Minibinder mutations against large ribosomal subunit protein uL18

Target, uL18: MSANSRRQATISRHKRIRKGLSGTADRPRLSIYRSNNHIVAQVIDDVAKHTLVAASTLESDVRGAVSSTANSEASAKVGALIAERAIAKGITKVVFDRGGNLYHGRVQALAEAAREAGLEF

Starting binder: DEFEAEQLLKTLINILRNAKESGLNIADYKDLLSMVDDVEEYISEDNKEGQERIRRMRREIRRRIEELKRQQ

Co-folded model of the target and the binder:
Amino acid sequence: MSANSRRQATISRHKRIRKGLSGTADRPRLSIYRSNNHIVAQVIDDVAKHTLVAASTLESDVRGAVSSTANSEASAKVGALIAERAIAKGITKVVFDRGGNLYHGRVQALAEAAREAGLEF
Amino acid sequence: DEFEAEQLLKTLINILRNAKESGLNIADYKDLLSMVDDVEEYISEDNKEGQERIRRMRREIRRRIEELKRQQ
């Protein structure tokens, strides 16, 4: 079924609504994408229209350091990693975009670890 | 929006490039394939480059899944 009405409805429910959130070079947007078993963080410059740094639980540095990629510990490691990468590029202030995800669990763990590693938001 | 999807697609491409060294298993590749499906929903059919990247990614991911199945 090419239109796949049920599949499109499911995808739409996961769609992030980016209302009023926009990142710049000075304060880029920390965007979160979460799947069942993984989390992907991106620091995006919406003016220059590219991703400055990214980190995920799919990376060897994170996968090798955790017992599960789907838990809060793994998400915290992604948060620390994205913060370290951003800071290495001179980025300390971001706009946090939880992307329609509730602020608890894996998303909260990522955000708190990023703050502890030095990101301001 | 399509810009957000294109940024995620570029990140997923980099993940796939490093996937053998990262030791992804079949379940990880299936999850990656599901993420590509999510991205495709926001990529315009008129975006020929984006659609071609998606096709190449799916083909490569499926090939790696088959390769791992043969190793079991």
């Amino acid at each position: 079924m090419s239109a796949n009405s049920r599949r499109q409805a499911t995808i739409s429910r996961h769609k992030r609504i980016r209302k009023g959130l926009s990142g710049t070079a000075d304060r880029p947007r920390l965007s979160i994408y979460r799947s069942n078993n993984h989390i992907v963080a991106q620091v995006i410059d919406d003016v220059a229209k590219h991703t400055l740094v990214a980190a995920s639980t799919l990376e060897s540095d994170v996968r090798g350091a955790v017992s599960s990629t789907a838990n809060s510990e793994a998400s915290a490691k992604v948060g620390a990693l994205i913060a370290e990468r951003a800071i290495a590029k001179g980025i300390t202030k971001v706009v946090f975009d939880r992307g329609g995800n509730l602020y608890h669990g894996r998303v909260q763990a990522l955000a708190e670890a990023a703050r502890e590693a030095g990101l301001e938001f | 929006d399509e810009f957000e999807a294109e940024q995620l697609l570029k990140t997923l491409i980099n993940i796939l490039r490093n996937a053998k060294e990262s030791g992804l298993n079949i379940a990880d590749y299936k999850d990656l394939l599901s993420m590509v499906d999510d991205v495709e929903e926001y990529i315009s059919e008129d975006n020929k480059e984006g659609q071609e990247r998606i096709r190449r990614m799916r083909r490569e991911i499926r090939r790696r899944i088959e390769e791992l199945k043969r190793q079991q």

All structures and effects on binding came from computational prediction, and none was measured.

1. Y42G removed a tyrosine from binder helix 2 that had no stable contact with the target. When assessed, the candidate was predicted to outperform the starting binder, and it became the parent sequence. The glycine made no stable contact either, so the contacts did not explain the gain.

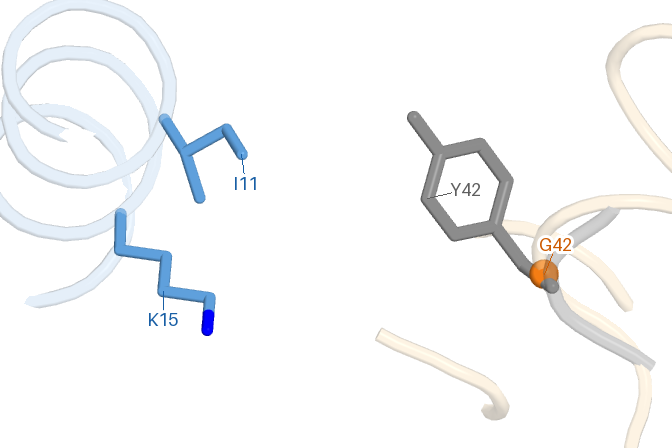
Y42G with target I11 and K15, showing the old side chain in gray, the new residue in orange and target residues in blue. In every panel, a dashed line is a polar contact in that particular model; the text counts only contacts that most of the models share.

2. M35H replaced a helix 2 methionine that rested against target Y33, S35, H38 and L58. Introduced into the parent sequence, it produced a large loss in predicted binding and was dropped. The histidine lay against target Y33, R34 and S35 and hydrogen-bonded to S35, but no longer reached H38 or L58. Target Y33 also traded its contacts with binder D38 for contacts with binder E4. A rigid, polar ring probably fitted this partly hydrophobic patch less well than a flexible methionine.

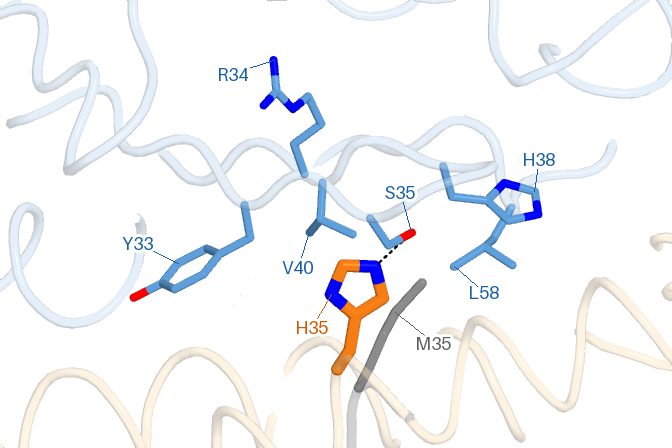
M35H with target Y33, R34, S35, H38, V40 and L58.

3. D38M changed a helix 2 aspartate that touched and hydrogen-bonded to target Y33. Carrying it, the binder was expected to bind much like the parent sequence, which was retained. The methionine only grazed Y33, and binder M35 lost contact with target Y33 and H38. A new hydrogen bond from binder E4 to Y33 may have compensated.

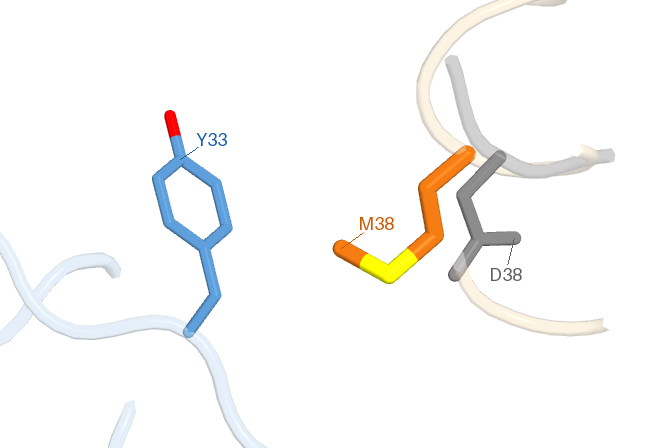
D38M with target Y33.

4. M35G removed the binder side chain that spanned target Y33, S35, H38 and L58. The candidate was predicted to underperform the parent sequence and was set aside. Glycine kept only a marginal contact with Y33. Together with the histidine result, this suggested that the site needed a long, nonpolar side chain to fill it.

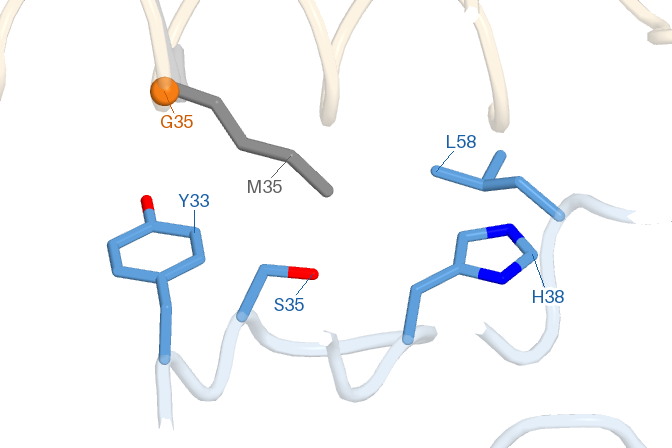
M35G with target Y33, S35, H38 and L58.

5. S22M altered the end of helix 1, where the serine touched target S60 and hydrogen-bonded to the backbone of target L58 and S60. In the parent sequence, the mutation produced a loss in computed binding and was not kept. The methionine leaned on target E59 and retained a bond from its own backbone to target R63, but the bonds to L58 and S60 disappeared. This target segment probably suited a short, polar partner better.

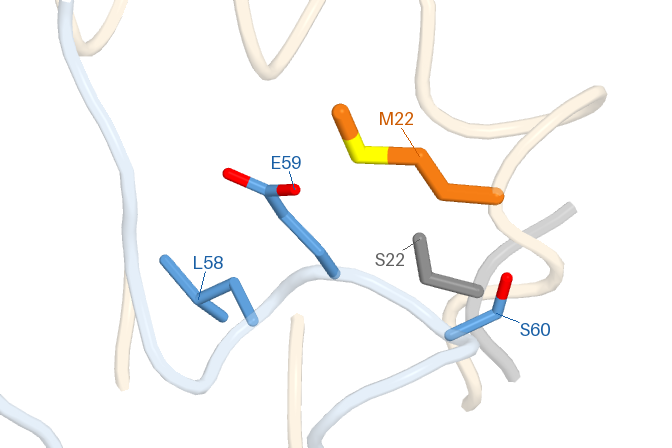
S22M with target L58, E59 and S60.

6. D28L replaced a helix 2 aspartate that formed a hydrogen bond with target H38 and a salt bridge with target R63. With it, the candidate was predicted to be a stronger binder, and it became the parent sequence. The leucine lay against R63, and binder D31 gained hydrogen bonds to target N37 and H38. These contacts apparently outweighed the losses, which also included backbone bonds from binder S22 and G23 to R63. Arginine has a hydrocarbon stem, so it can accommodate a nonpolar neighbour as well as an acidic one.

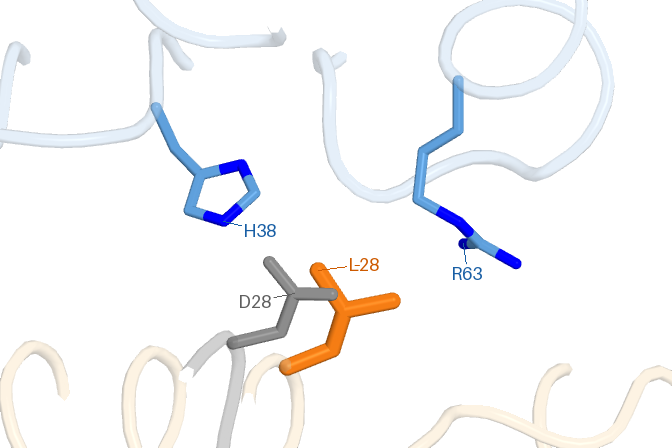
D28L with target H38 and R63.

7. A27S added a hydroxyl at a helix 2 position with no lasting target contact. On assessment, the candidate was predicted to perform like the parent sequence and was not adopted. The serine likewise found no partner on the target.

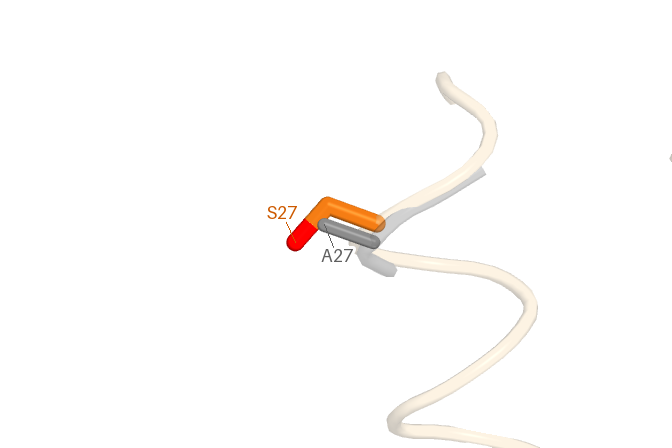
A27S, with no target residue close enough to draw.

8. L24Q changed a binder loop leucine that only brushed target L58 and R63. Its introduction produced no net change in modelled binding, and the parent sequence stood. The glutamine made no stable target contact, but binder G23 regained its backbone bond to R63 and binder L32 settled against L58, perhaps offsetting a small loss.

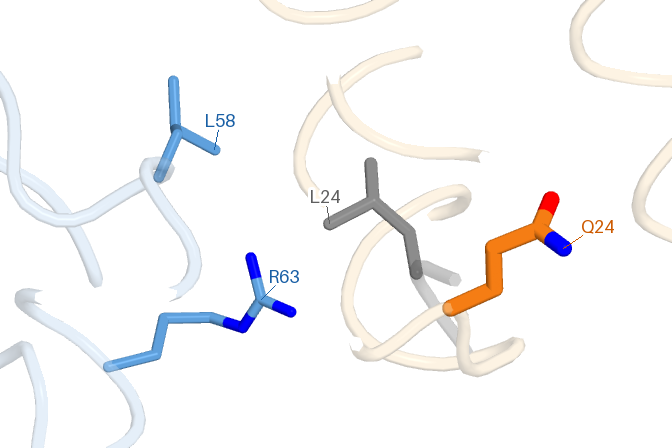
L24Q with target L58 and R63.

9. L12A shortened a helix 1 leucine that had only glancing contact with target L58. Carrying it, the binder was predicted to bind far more weakly than the parent sequence, so the leucine stayed. The alanine had no lasting target contact, and binder M35 lost touch with target H38. Such modest changes hardly explained the size of the drop. The leucine may have braced the binder's helices and so positioned other interface residues.

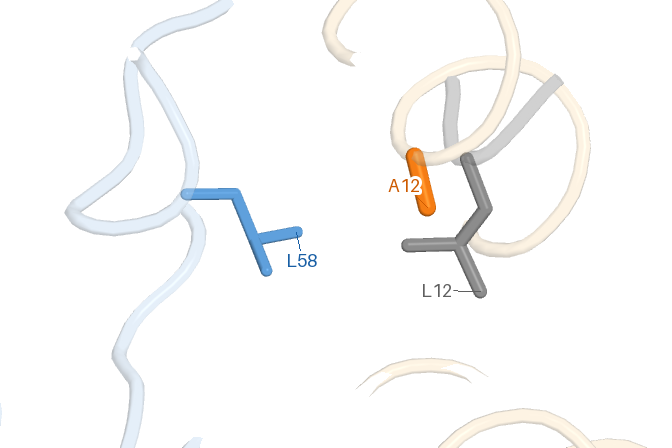
L12A with target L58.

10. R64Q removed a positive charge from helix 3, at a position without a stable target partner. The candidate matched the parent sequence in predicted performance and was not carried forward. The glutamine did not engage the target either.

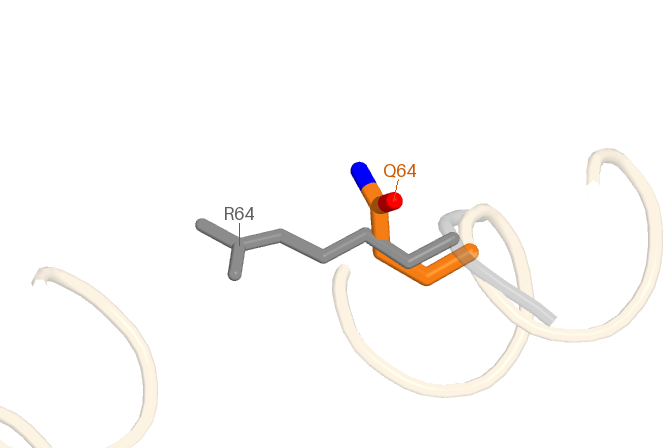
R64Q, with no target residue near enough to show.

11. D31H replaced a helix 2 aspartate that touched and hydrogen-bonded to target N37 and H38. Placed in the parent sequence, it left computed binding about the same and was not kept. The histidine reproduced those contacts, suggesting that hydrogen bonding mattered more here than negative charge.

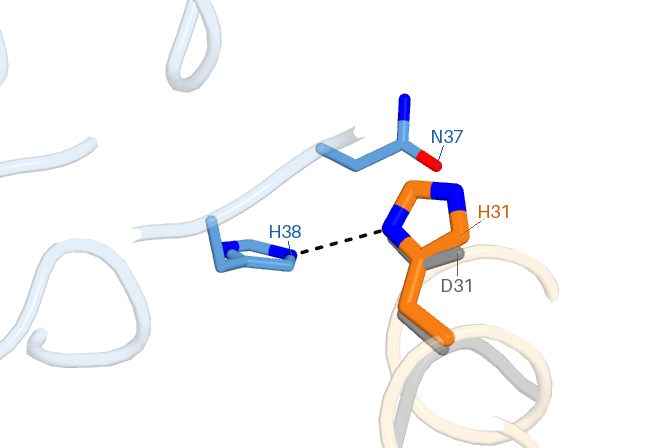
D31H with target N37 and H38.

12. L8F enlarged a helix 1 residue seated against target Y33 and V40. With this mutation, the candidate was expected to be a much weaker binder than the parent sequence and was discarded. The phenylalanine touched the same residues, but binder Q7 lost its backbone hydrogen bond to target Q42. The ring was probably too bulky to let the helix sit as closely.

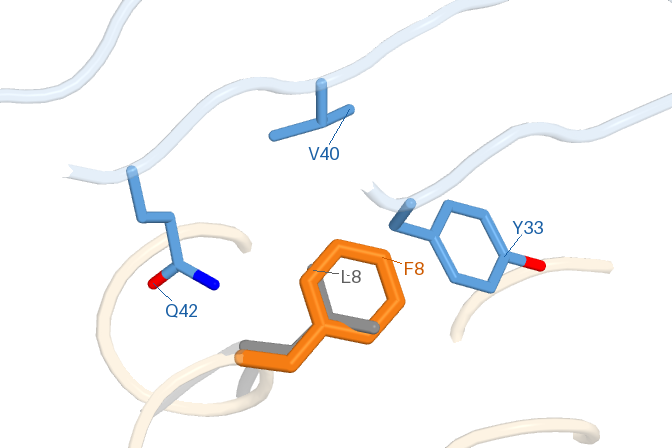
L8F with target Y33, V40 and Q42.

13. L32E put a charge in place of a helix 2 leucine that lightly touched target L58. Once assessed, the candidate was predicted to underperform the parent sequence and was dropped. The glutamate also only grazed L58, while a salt bridge appeared between binder K20 and target D61. The cost of holding a carboxylate in nonpolar surroundings may have exceeded any benefit from that bridge.

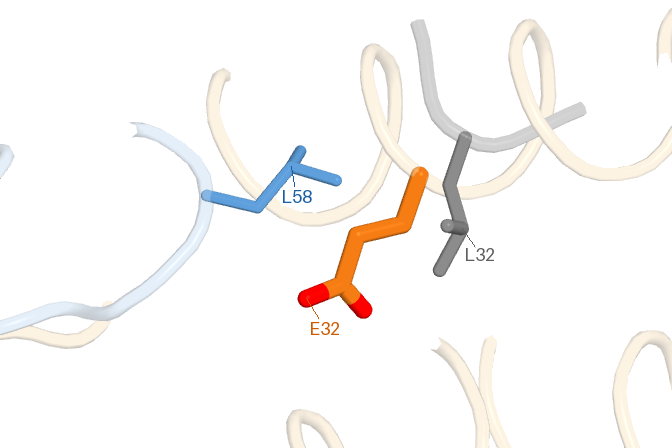
L32E with target L58.

14. S22D changed the serine at the end of helix 1, which had no stable target contact in the current parent sequence. Introduced there, it produced a gain in predicted binding and joined Y42G/D28L in the new parent sequence. The aspartate nestled against target E59 and S60 and hydrogen-bonded to both the backbone and side chain of S60, while its own backbone bonded to target R63. Unlike methionine, a short carboxylate is a strong hydrogen-bond acceptor, which probably let it anchor this end of the helix.

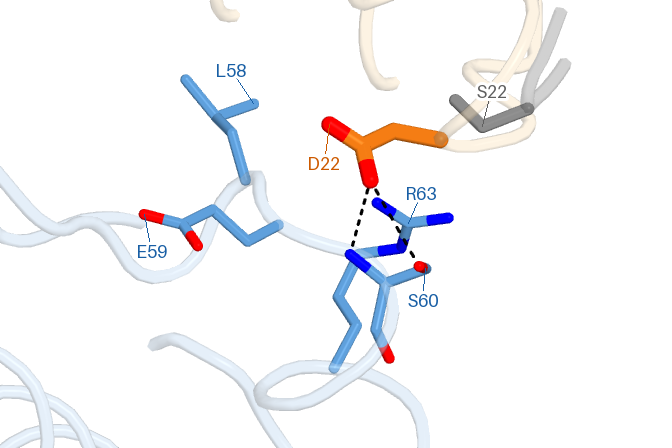
S22D with target L58, E59, S60 and R63.

15. E45P replaced a binder loop glutamate that made no persistent target contact. Carrying it, the candidate was predicted to bind about as well as the parent sequence, which stayed in place. The proline did not engage the target, and a new contact between binder L28 and target L58 brought no evident benefit.

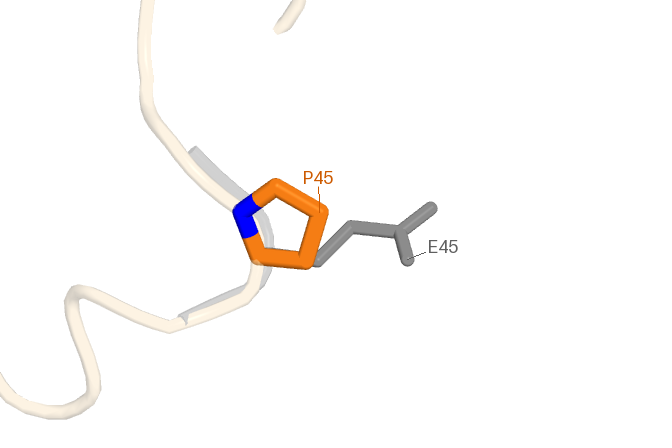
E45P, with no target residue close enough to draw.

16. D37E lengthened an acidic helix 2 residue that lacked a stable target partner. The candidate was modelled as performing like the parent sequence and was not adopted. The glutamate kept the charge, and its extra reach added no contact.

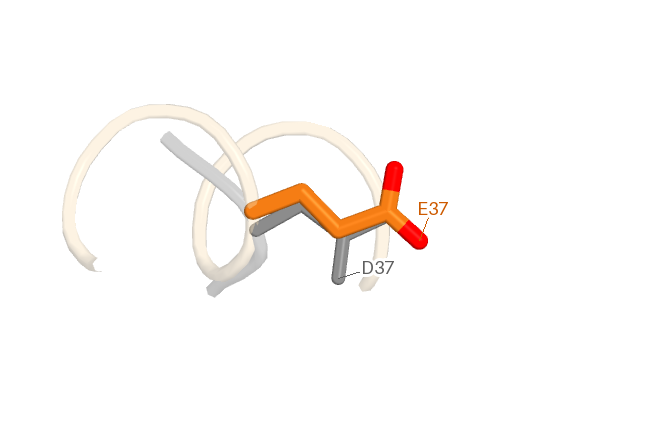
D37E, with no target residue near enough to show.

17. E66A trimmed a helix 3 glutamate with no lasting target contact. Added to the parent sequence, it produced no net change in predicted binding and was left out. The alanine made no stable contact either. Binder D1 and E4 lost their salt bridges to target R18, suggesting that these contributed little.

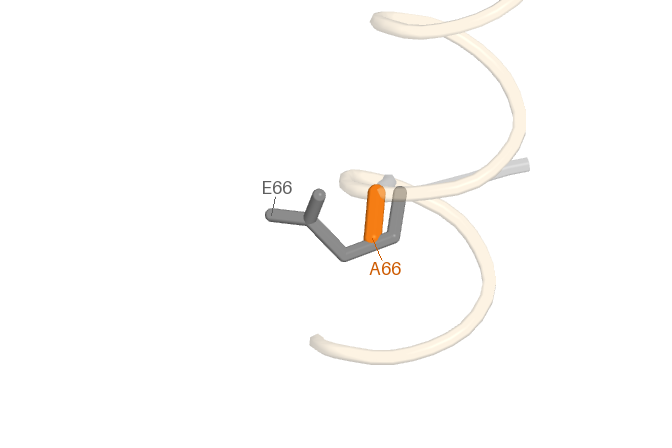
E66A, with no target residue close enough to draw.

18. D1S replaced the binder's N-terminal aspartate, which formed a salt bridge with target R18. With it, the candidate was expected to bind much as the parent sequence did, and it was not kept. The serine had no stable target contact, and binder E4 also lost its bridge to R18. These charge pairs again appeared dispensable, perhaps because water competes well for charges at a chain end.

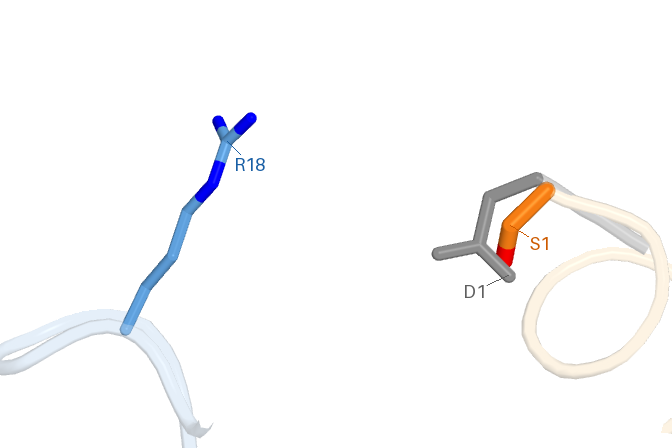
D1S with target R18.

The best design carried S22D/D28L/Y42G. It was predicted to bind far better than the starting binder, and its interface was modelled with confidence.

Final binder: DEFEAEQLLKTLINILRNAKEDGLNIALYKDLLSMVDDVEEGISEDNKEGQERIRRMRREIRRRIEELKRQQ

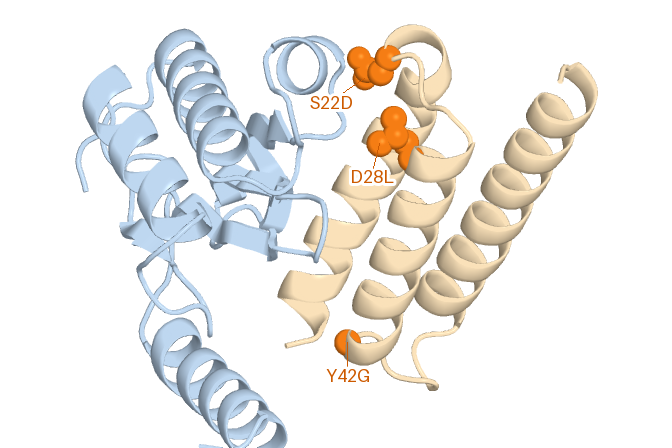
The final complex, with the target in pale blue, the binder in pale orange and the S22D/D28L/Y42G sites as orange spheres.

Against uL18, the predictions favored closely fitted nonpolar side chains facing target Y33, V40 and L58: leucine at binder position 8 and methionine at 35, probably supported by leucines at 12 and 32. Around these, they favored aspartate at 22 to hydrogen-bond with target S60, and leucine at 28 against target R63. Either aspartate or histidine served at 31, opposite target N37 and H38, and glycine was preferred to tyrosine at 42 for no visible reason. Binder F3, E4, Q7, T11 and I15 also lined the modelled interface but were never mutated, so their preferences remained untested.

The predictions disfavored an aromatic ring at binder position 8, alanine at 12, methionine at 22, a negative charge at 32, and histidine or glycine at 35. They were largely indifferent to the salt bridges with target R18 and to the mutations tried at binder positions 24, 27, 37, 38, 45, 64 and 66.